The starting design is a 73-residue minibinder against a YwqK family antitoxin from a Pseudomonadota toxin-antitoxin system. Every structure and every conclusion about binding here comes from computational prediction, not measurement.

Target sequence: MNKYLKLSLILFLIYSCSTNEVKEPVDCVNMVYKEGMAYFEDQVFSGSCIVYTGDKKMNQLLSFKRGAPSGVHEGYYYPGEELEFRGNRKRGEIHGDYQRYHLNGEVHMSGKLKKGFRVGLWSIYDNKGKLLEERKYFNGKIIDSTTYINE

Starting design: MSIFDEALEYLKRIAKKNPLLALVGLFRIEGEFVLRPPDEDDGGEEQKKIKKEFNKARKKLDKYIEKLEKEKQ

Modelled complex:
């Protein structure tokens, strides 16, 4: 086999394997939700959907795995569609990293959750990016906190 | 009437038209009341109470959606 033909086939296979389909979100209104599961085009749904306002502005993005809320969950400010929060769900419950933002895009608060309870370090900021408070959580209980005075 | 009882009444009306939108609405309320930090240190007791009331509302909404599906059959 000619070495350039072999290389061409290898690059084609690598390109084919490395090309990931980016699933575009569907409109949540086109989904069916019944018996605790989400369906799209009569199939149990895995992917994301967007809820739109009546004037076609993004309200939320919700992700599903095999019909259950799982993965990224985002919410947006109205009417500018600025990111308001980004969280994650696992089997319907909030789990993992969570960030909430001020209208101007600065982080308002961030931390982690496990099965819907705050865990670890949580930080709260003003809309100028200045740290206002830190709290440490263990299974939803505050075990340490620090409040910062702005000067 | 609790804020979750009032919200549930509204979400049931939405669920009659689109059950998924009612669920998404409940998740929005979760963010506003359950996931915000408390204004002062109470050892997490208010957050636990709010989370408990949210979980009750979630179960009631799920049951209501199931009832709606059975009524369509």

The binder lays its second helix across the target's strands. At one end, binder Leu20 sits among target Cys28, Met31, Tyr33 and Phe64. Midway along, binder Arg28 and Glu30 form salt bridges with target Glu84 and Arg89, respectively. The following loop reaches target Arg118 and Arg135, while the third helix rests against target Tyr33 and Lys34.

## Mutant 1: L23F/R28K/R36L

The L23F/R28K/R36L mutant should bind far less tightly than the parent sequence, here the starting design. In the parent, Leu23 touches target Tyr33, Arg28 pairs with target Glu84, and the Arg36 backbone hydrogen-bonds to target Arg118. The mutant has no reliable modelled placement, and no single replacement can be blamed.

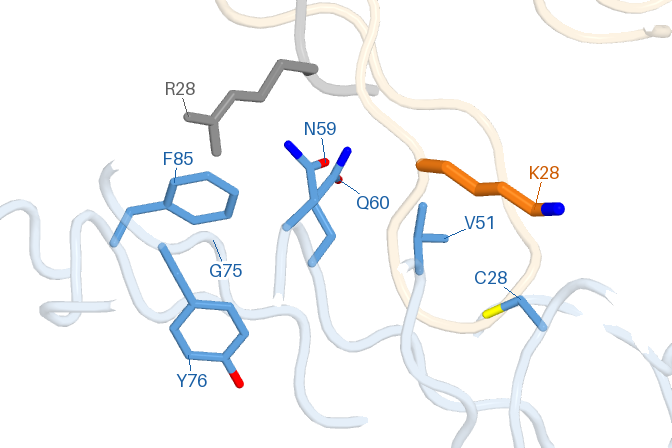
R28K is overlaid on the parent's pose near target Gln60, Tyr76 and Phe85, with the old side chain gray, the new one orange and target residues blue. Each close-up shows one of several predicted models, with close polar atoms joined by dashes; the discussion ignores those that don't recur across predictions.

## Mutant 2: V24Y/F27E/P38V

V24Y/F27E/P38V is predicted to bind much more loosely than the parent sequence, and its docking becomes uncertain. The parent's Val24 lies against target Val51 and Gln60, Phe27 covers target Leu62, Pro69, His73 and Arg89, and the Pro38 backbone bonds to target Arg135. Crowding at 24 or burying a charge at 27 could hurt, but the effects cannot be separated.

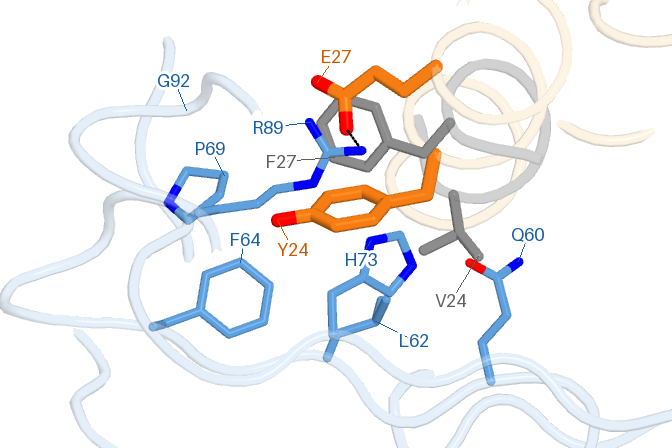
V24Y and F27E are shown with target Gln60, Leu62, Pro69, His73 and Arg89.

## Mutant 3: V24R

For V24R, the computed verdict is strongly unfavorable. No convincing complex emerges. Binder Val24 fits against target Val51 and Gln60, with a backbone hydrogen bond to the latter, and that space probably cannot take a long, charged side chain.

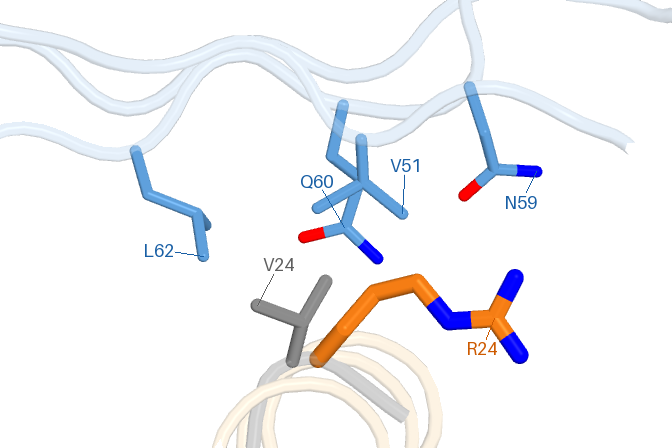
V24R is shown beside target Val51, Asn59, Gln60 and Leu62.

## Mutant 4: D41F

Once D41F is made, the binder is expected to grip more tightly than the parent sequence. Binder Asp41 only grazes target Ile142, and phenylalanine finds no lasting partner, so direct contacts do not explain the gain. The pose shifts, however: binder Gln47 now meets target Arg118 and forms a backbone hydrogen bond with target Gly140, while binder Glu30 leaves target Ile94 and approaches the like-charged Glu93. The benefit may be indirect, through the loop's shape. D41F is carried forward.

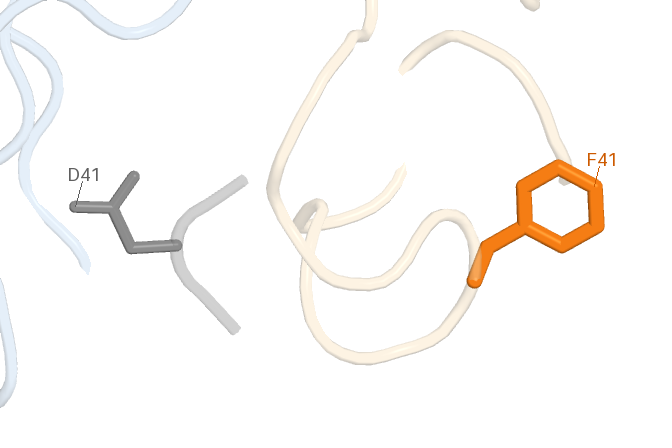
D41F is shown with the old binder overlaid on the new pose and no target residue near enough to draw.

## Mutant 5: L20E

All told, L20E is predicted to bind far more weakly, with no dependable pose. Binder Leu20 fills the hydrophobic patch of target Cys28, Met31, Tyr33 and Phe64. A carboxylate there would probably shed its water without finding a compensating charge.

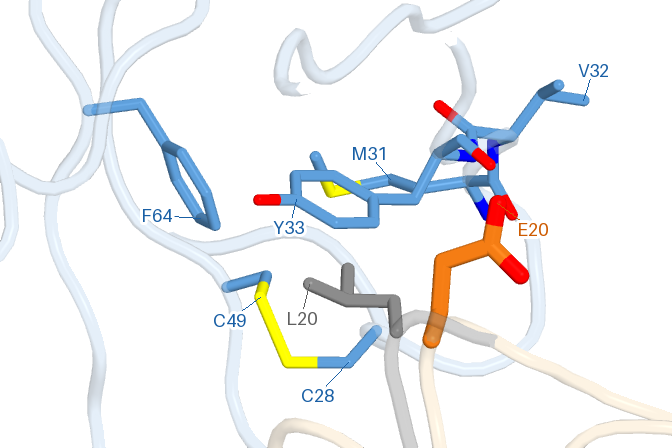
L20E is overlaid on the parent's pose among target Cys28, Met31, Tyr33 and Phe64.

## Mutant 6: E45Y

E45Y should bind about as well as the parent sequence. Binder Glu45 merely brushes target Lys141 and Ile142, and tyrosine makes no persistent contact, so little seems to be at stake. The parent stays.

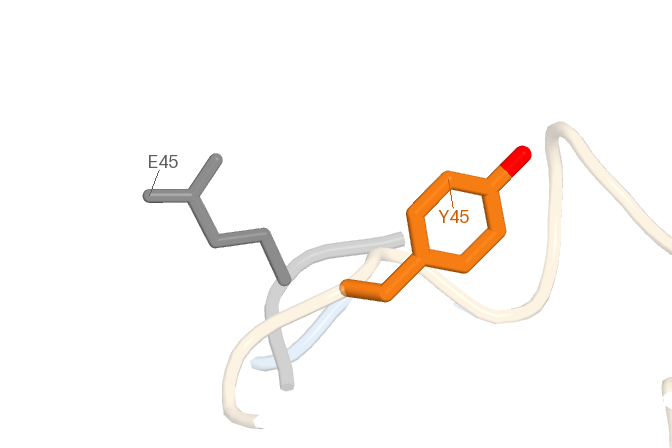
E45Y is shown with the old binder overlaid on the new pose and no target residue within drawing range.

## Mutant 7: F27L

F27L is predicted to be tighter than the parent sequence. Leucine keeps the ring's contacts with target Leu62, Pro69 and Arg89, gives up His73, and adds a backbone hydrogen bond to Arg89. Binder Leu21 reaches target Cys28, binder Arg58 bonds to target Tyr33, and binder Glu30 returns from target Glu93 to Ile94. Backbone bonds to target Gln60 and Arg100 are lost. The smaller hydrophobic side chain may let the helix settle better, and F27L joins the parent.

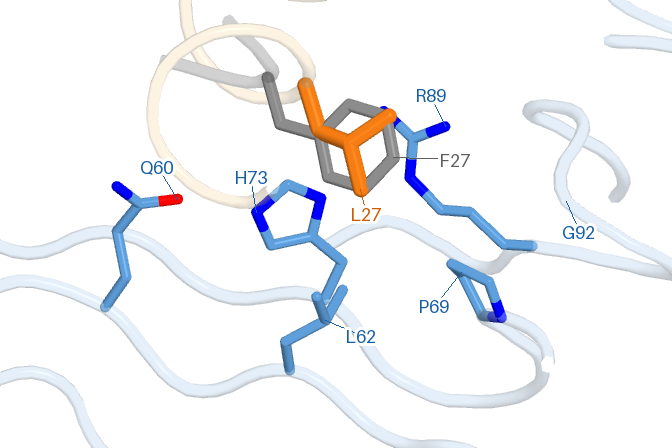
F27L is shown with target Leu62, Pro69, His73 and Arg89.

## Mutant 8: V24A/G31T/R58K

For V24A/G31T/R58K, the predicted verdict is favorable. Binder Ala24 trades valine's packing against target Val51 and Gln60 for a backbone bond to Gln60. Where Gly31 scarcely reached the target, threonine rests against target Phe85 and hydrogen-bonds to target Arg89, a fitting use of its methyl and hydroxyl groups. Binder Lys58 keeps the bond to target Tyr33.

Elsewhere, binder Leu21 gains target Val29 and binder Arg28 bonds to the backbone of target Tyr76, while binder Leu27 loses target Leu62. The credit cannot be divided, and all three replacements are carried forward.

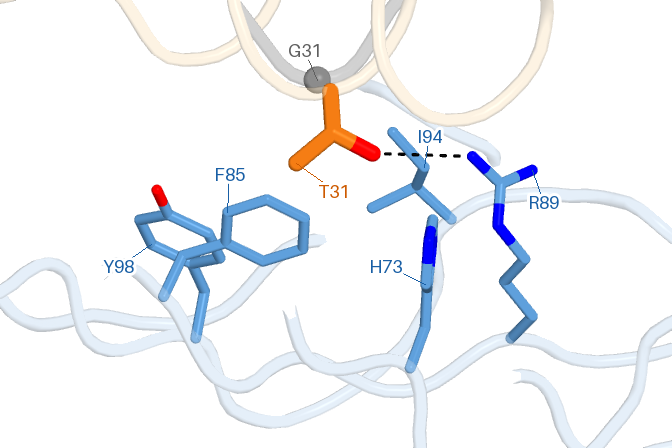
G31T is shown among target His73, Phe85, Arg89, Ile94 and Tyr98.

## Mutant 9: R36S

With R36S, the binder is expected to grip about as tightly as the parent sequence, which stays. Binder position 36 loses its backbone bond to target Arg118, but binder Leu35 picks one up, perhaps compensating. Binder Pro38 also leaves target Ile124.

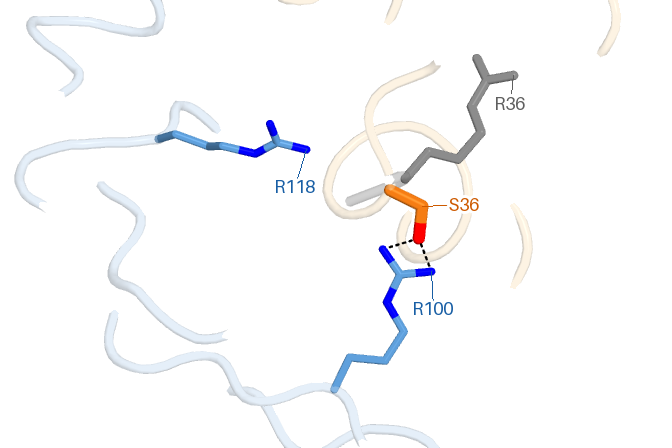
R36S is shown near target Arg100 and Arg118.

## Mutant 10: D42P

Overall, D42P binds no differently in the prediction and is not kept. Binder Asp42 skims target Arg135 and Ile142, and proline has no stable contact. New packing of binder Asn18 against target Val29 and binder Leu35 against target Trp122 may offset binder Gln47's lost packing against target Arg118.

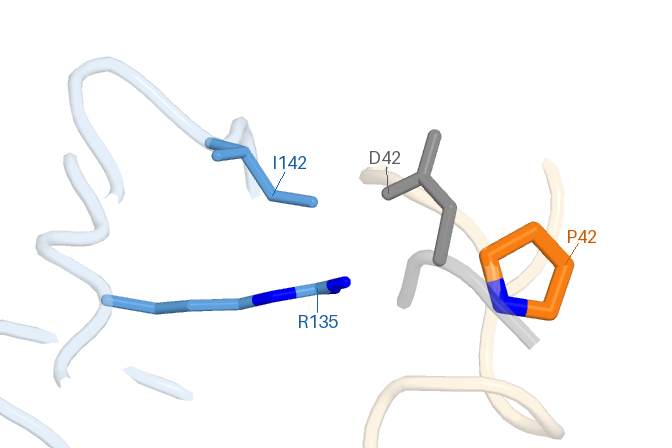
D42P is shown near target Arg135 and Ile142.

## Mutant 11: R36S/E40D/E69R

R36S/E40D/E69R should match the parent sequence in binding. Binder Ser36 retains the backbone bond to target Arg118, and Asp40 only grazes target Ile142. Binder Arg69 still touches target Lys34 and turns a repulsion with target Glu35 into a salt bridge. However, binder Glu66 now approaches that same glutamate, bonding to its backbone but bringing like charges together, and binder Pro38 loses target Ile124. These effects may cancel, and the parent stays.

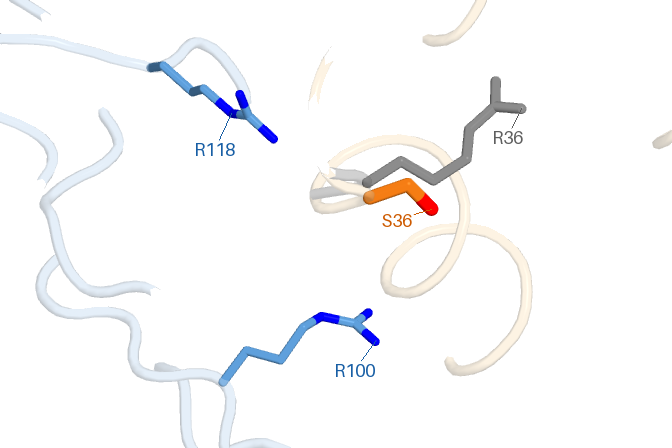
R36S is shown in this mutant with target Arg100 and Arg118.

## Mutant 12: E40D

E40D is probably indistinguishable from the parent sequence in modelled binding. Neither acid at this binder loop position holds a contact with the target, and the charge is unchanged. It is not adopted.

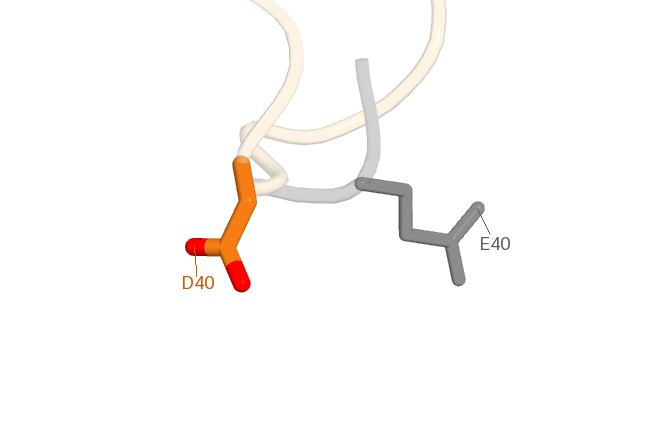
E40D is shown with the old binder overlaid on the new pose and no target residue close enough to appear.

## Mutant 13: L20M

For L20M, the computed verdict is neutral, and leucine stays. Methionine covers the same target residues: Cys28, Met31, Tyr33 and Phe64. Set beside L20E, this suggests that the patch needs hydrophobic character more than one exact shape.

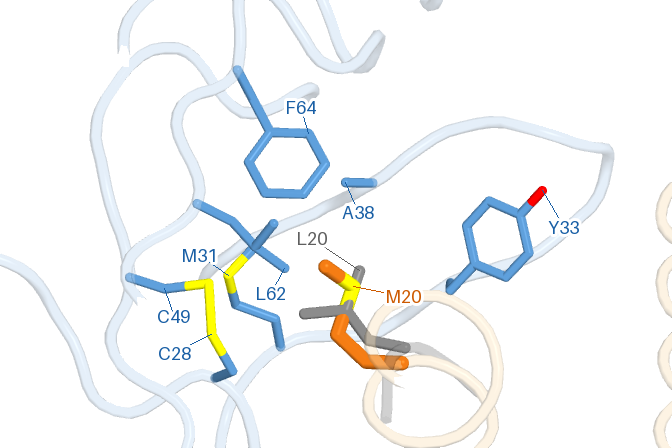
L20M is shown among target Cys28, Met31, Tyr33 and Phe64.

## Mutant 14: V34A

Once V34A is made, the predicted grip is much the same as the parent sequence's. Binder position 34 exchanges packing against target Ile94 for a backbone bond to target Arg118. Binder Thr31 gains target Tyr98, and binder Leu35 moves from target Leu113 toward Phe85 and Arg100. The neighbors seem to absorb the lost bulk, and valine is retained.

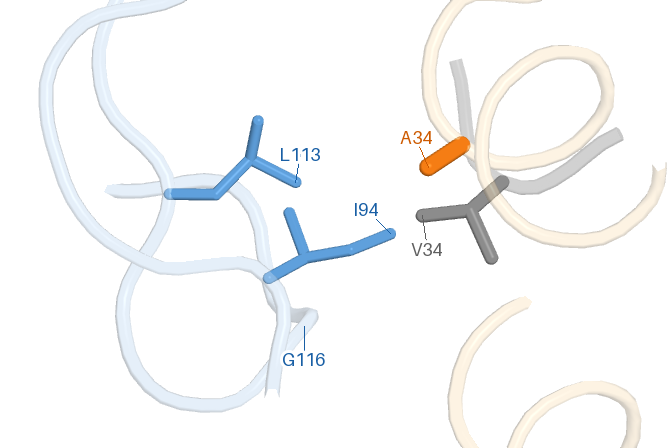
V34A is shown with target Ile94, Leu113 and Gly116.

## Mutant 15: L35I

On balance, L35I is computed to bind no differently. Isoleucine keeps target Tyr98, loses target Leu113, and packs against target Arg100 in place of leucine's backbone bond. Binder Thr31 loses its bond to target Arg89, while binder Arg28 gains one to target Asn59. The exchange appears even, so the parent stays.

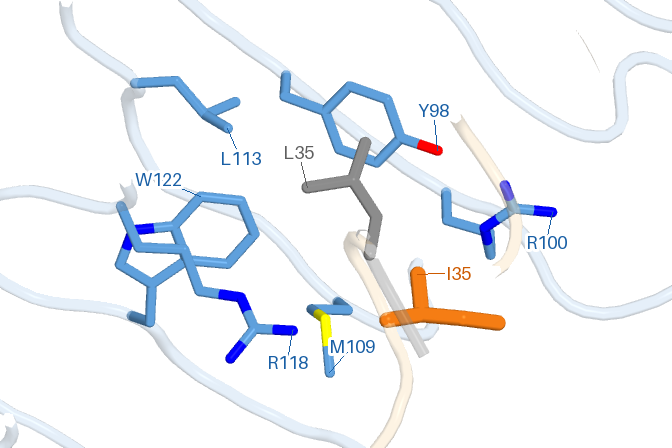
L35I is shown with target Tyr98, Arg100, Leu113 and Trp122.

## Mutant 16: I3L/L20M/E40D

I3L/L20M/E40D should bind about as tightly as the parent sequence. Binder positions 3 and 40 stay clear of the target, and Met20 preserves leucine's contacts. Binder Leu23 additionally reaches target Phe64, without evident benefit. The set is not kept.

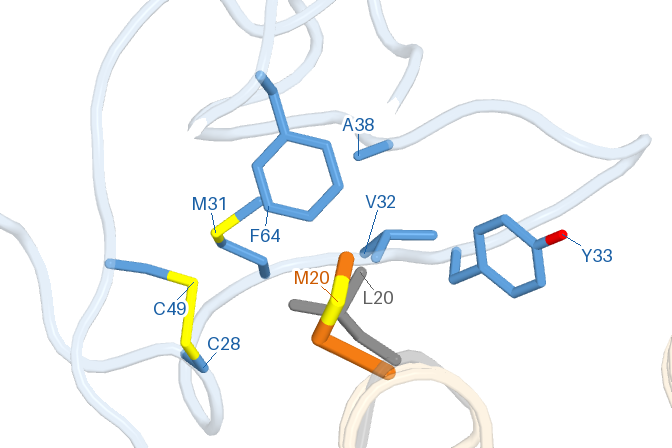
L20M is shown in this mutant beside target Cys28, Met31, Tyr33 and Phe64.

## Mutant 17: L23Q

L23Q is predicted to be looser than the parent sequence. Glutamine still touches target Tyr33, but its amide probably suits that aromatic surface less well than leucine does. The binder's third helix also loses hydrogen bonds from Gln47, Lys51 and Lys58 to target Gly140, Lys115 and Tyr33, respectively. Leucine stays.

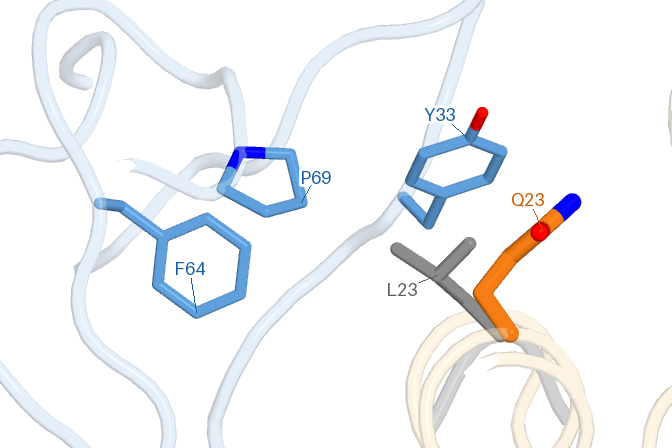
L23Q is shown with target Tyr33, Phe64 and Pro69.

## Mutant 18: L35K

For L35K, the predicted verdict is neutral. Lysine gives up leucine's packing against target Tyr98 and Leu113 and lies along target Arg100 despite their like charges. Binder Thr31 swaps its bond to target Arg89 for a backbone bond to Arg100, and binder Phe33 gains one to target Arg118. These adjustments may compensate, and the parent stays.

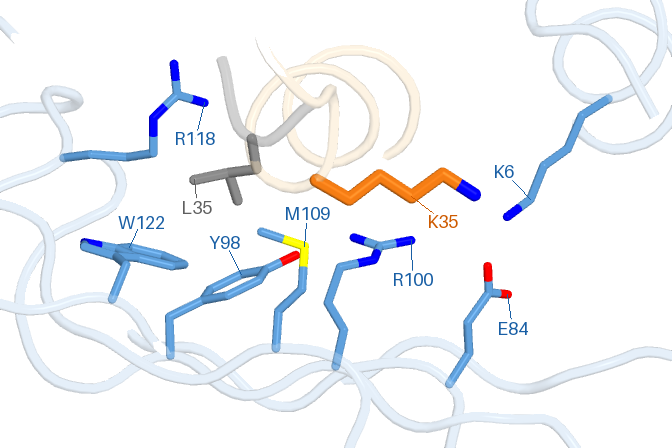
L35K is shown with target Tyr98, Arg100, Arg118 and Trp122.

## The overall design

The best design is mutant 8, which carries V24A/F27L/G31T/D41F/R58K. It is predicted to bind far better than the starting design, with a confidently modelled interface.

Final sequence: MSIFDEALEYLKRIAKKNPLLALAGLLRIETEFVLRPPDEFDGGEEQKKIKKEFNKAKKKLDKYIEKLEKEKQ

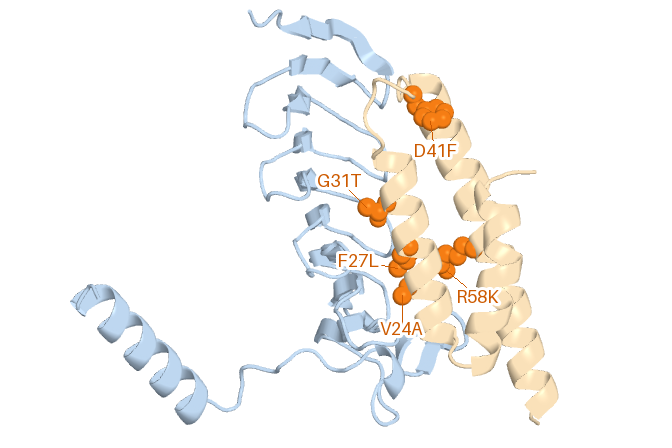
The whole final complex shows the target in pale blue, the binder in pale orange and the side chains that differ from the start as orange spheres.

## What the target wants

The predictions favor a second helix anchored by hydrophobic side chains: leucine or methionine at binder position 20 for the patch around target Tyr33 and Phe64, and leucine at 23 against Tyr33. They favor a small residue at 24 beside target Gln60, and leucine over phenylalanine at 27 beside target Pro69 and Arg89.

The best model's polar contacts include binder Arg28 with target Glu84, and binder Glu30 and Thr31 with target Arg89. On the third helix, Gln47 meets target Arg118 and Gly140, Lys51 pairs with target Glu93, and Lys58 and Asp62 bond to target Tyr33. None of these was replaced on its own. Phenylalanine at binder position 41 is favored, apparently indirectly.

Binder positions 34, 35, 36, 40, 42 and 45 tolerate the replacements tried but show no predicted gain. The predictions argue most strongly against an acid at 20 or a long, charged side chain at 24, and also against polar glutamine at 23.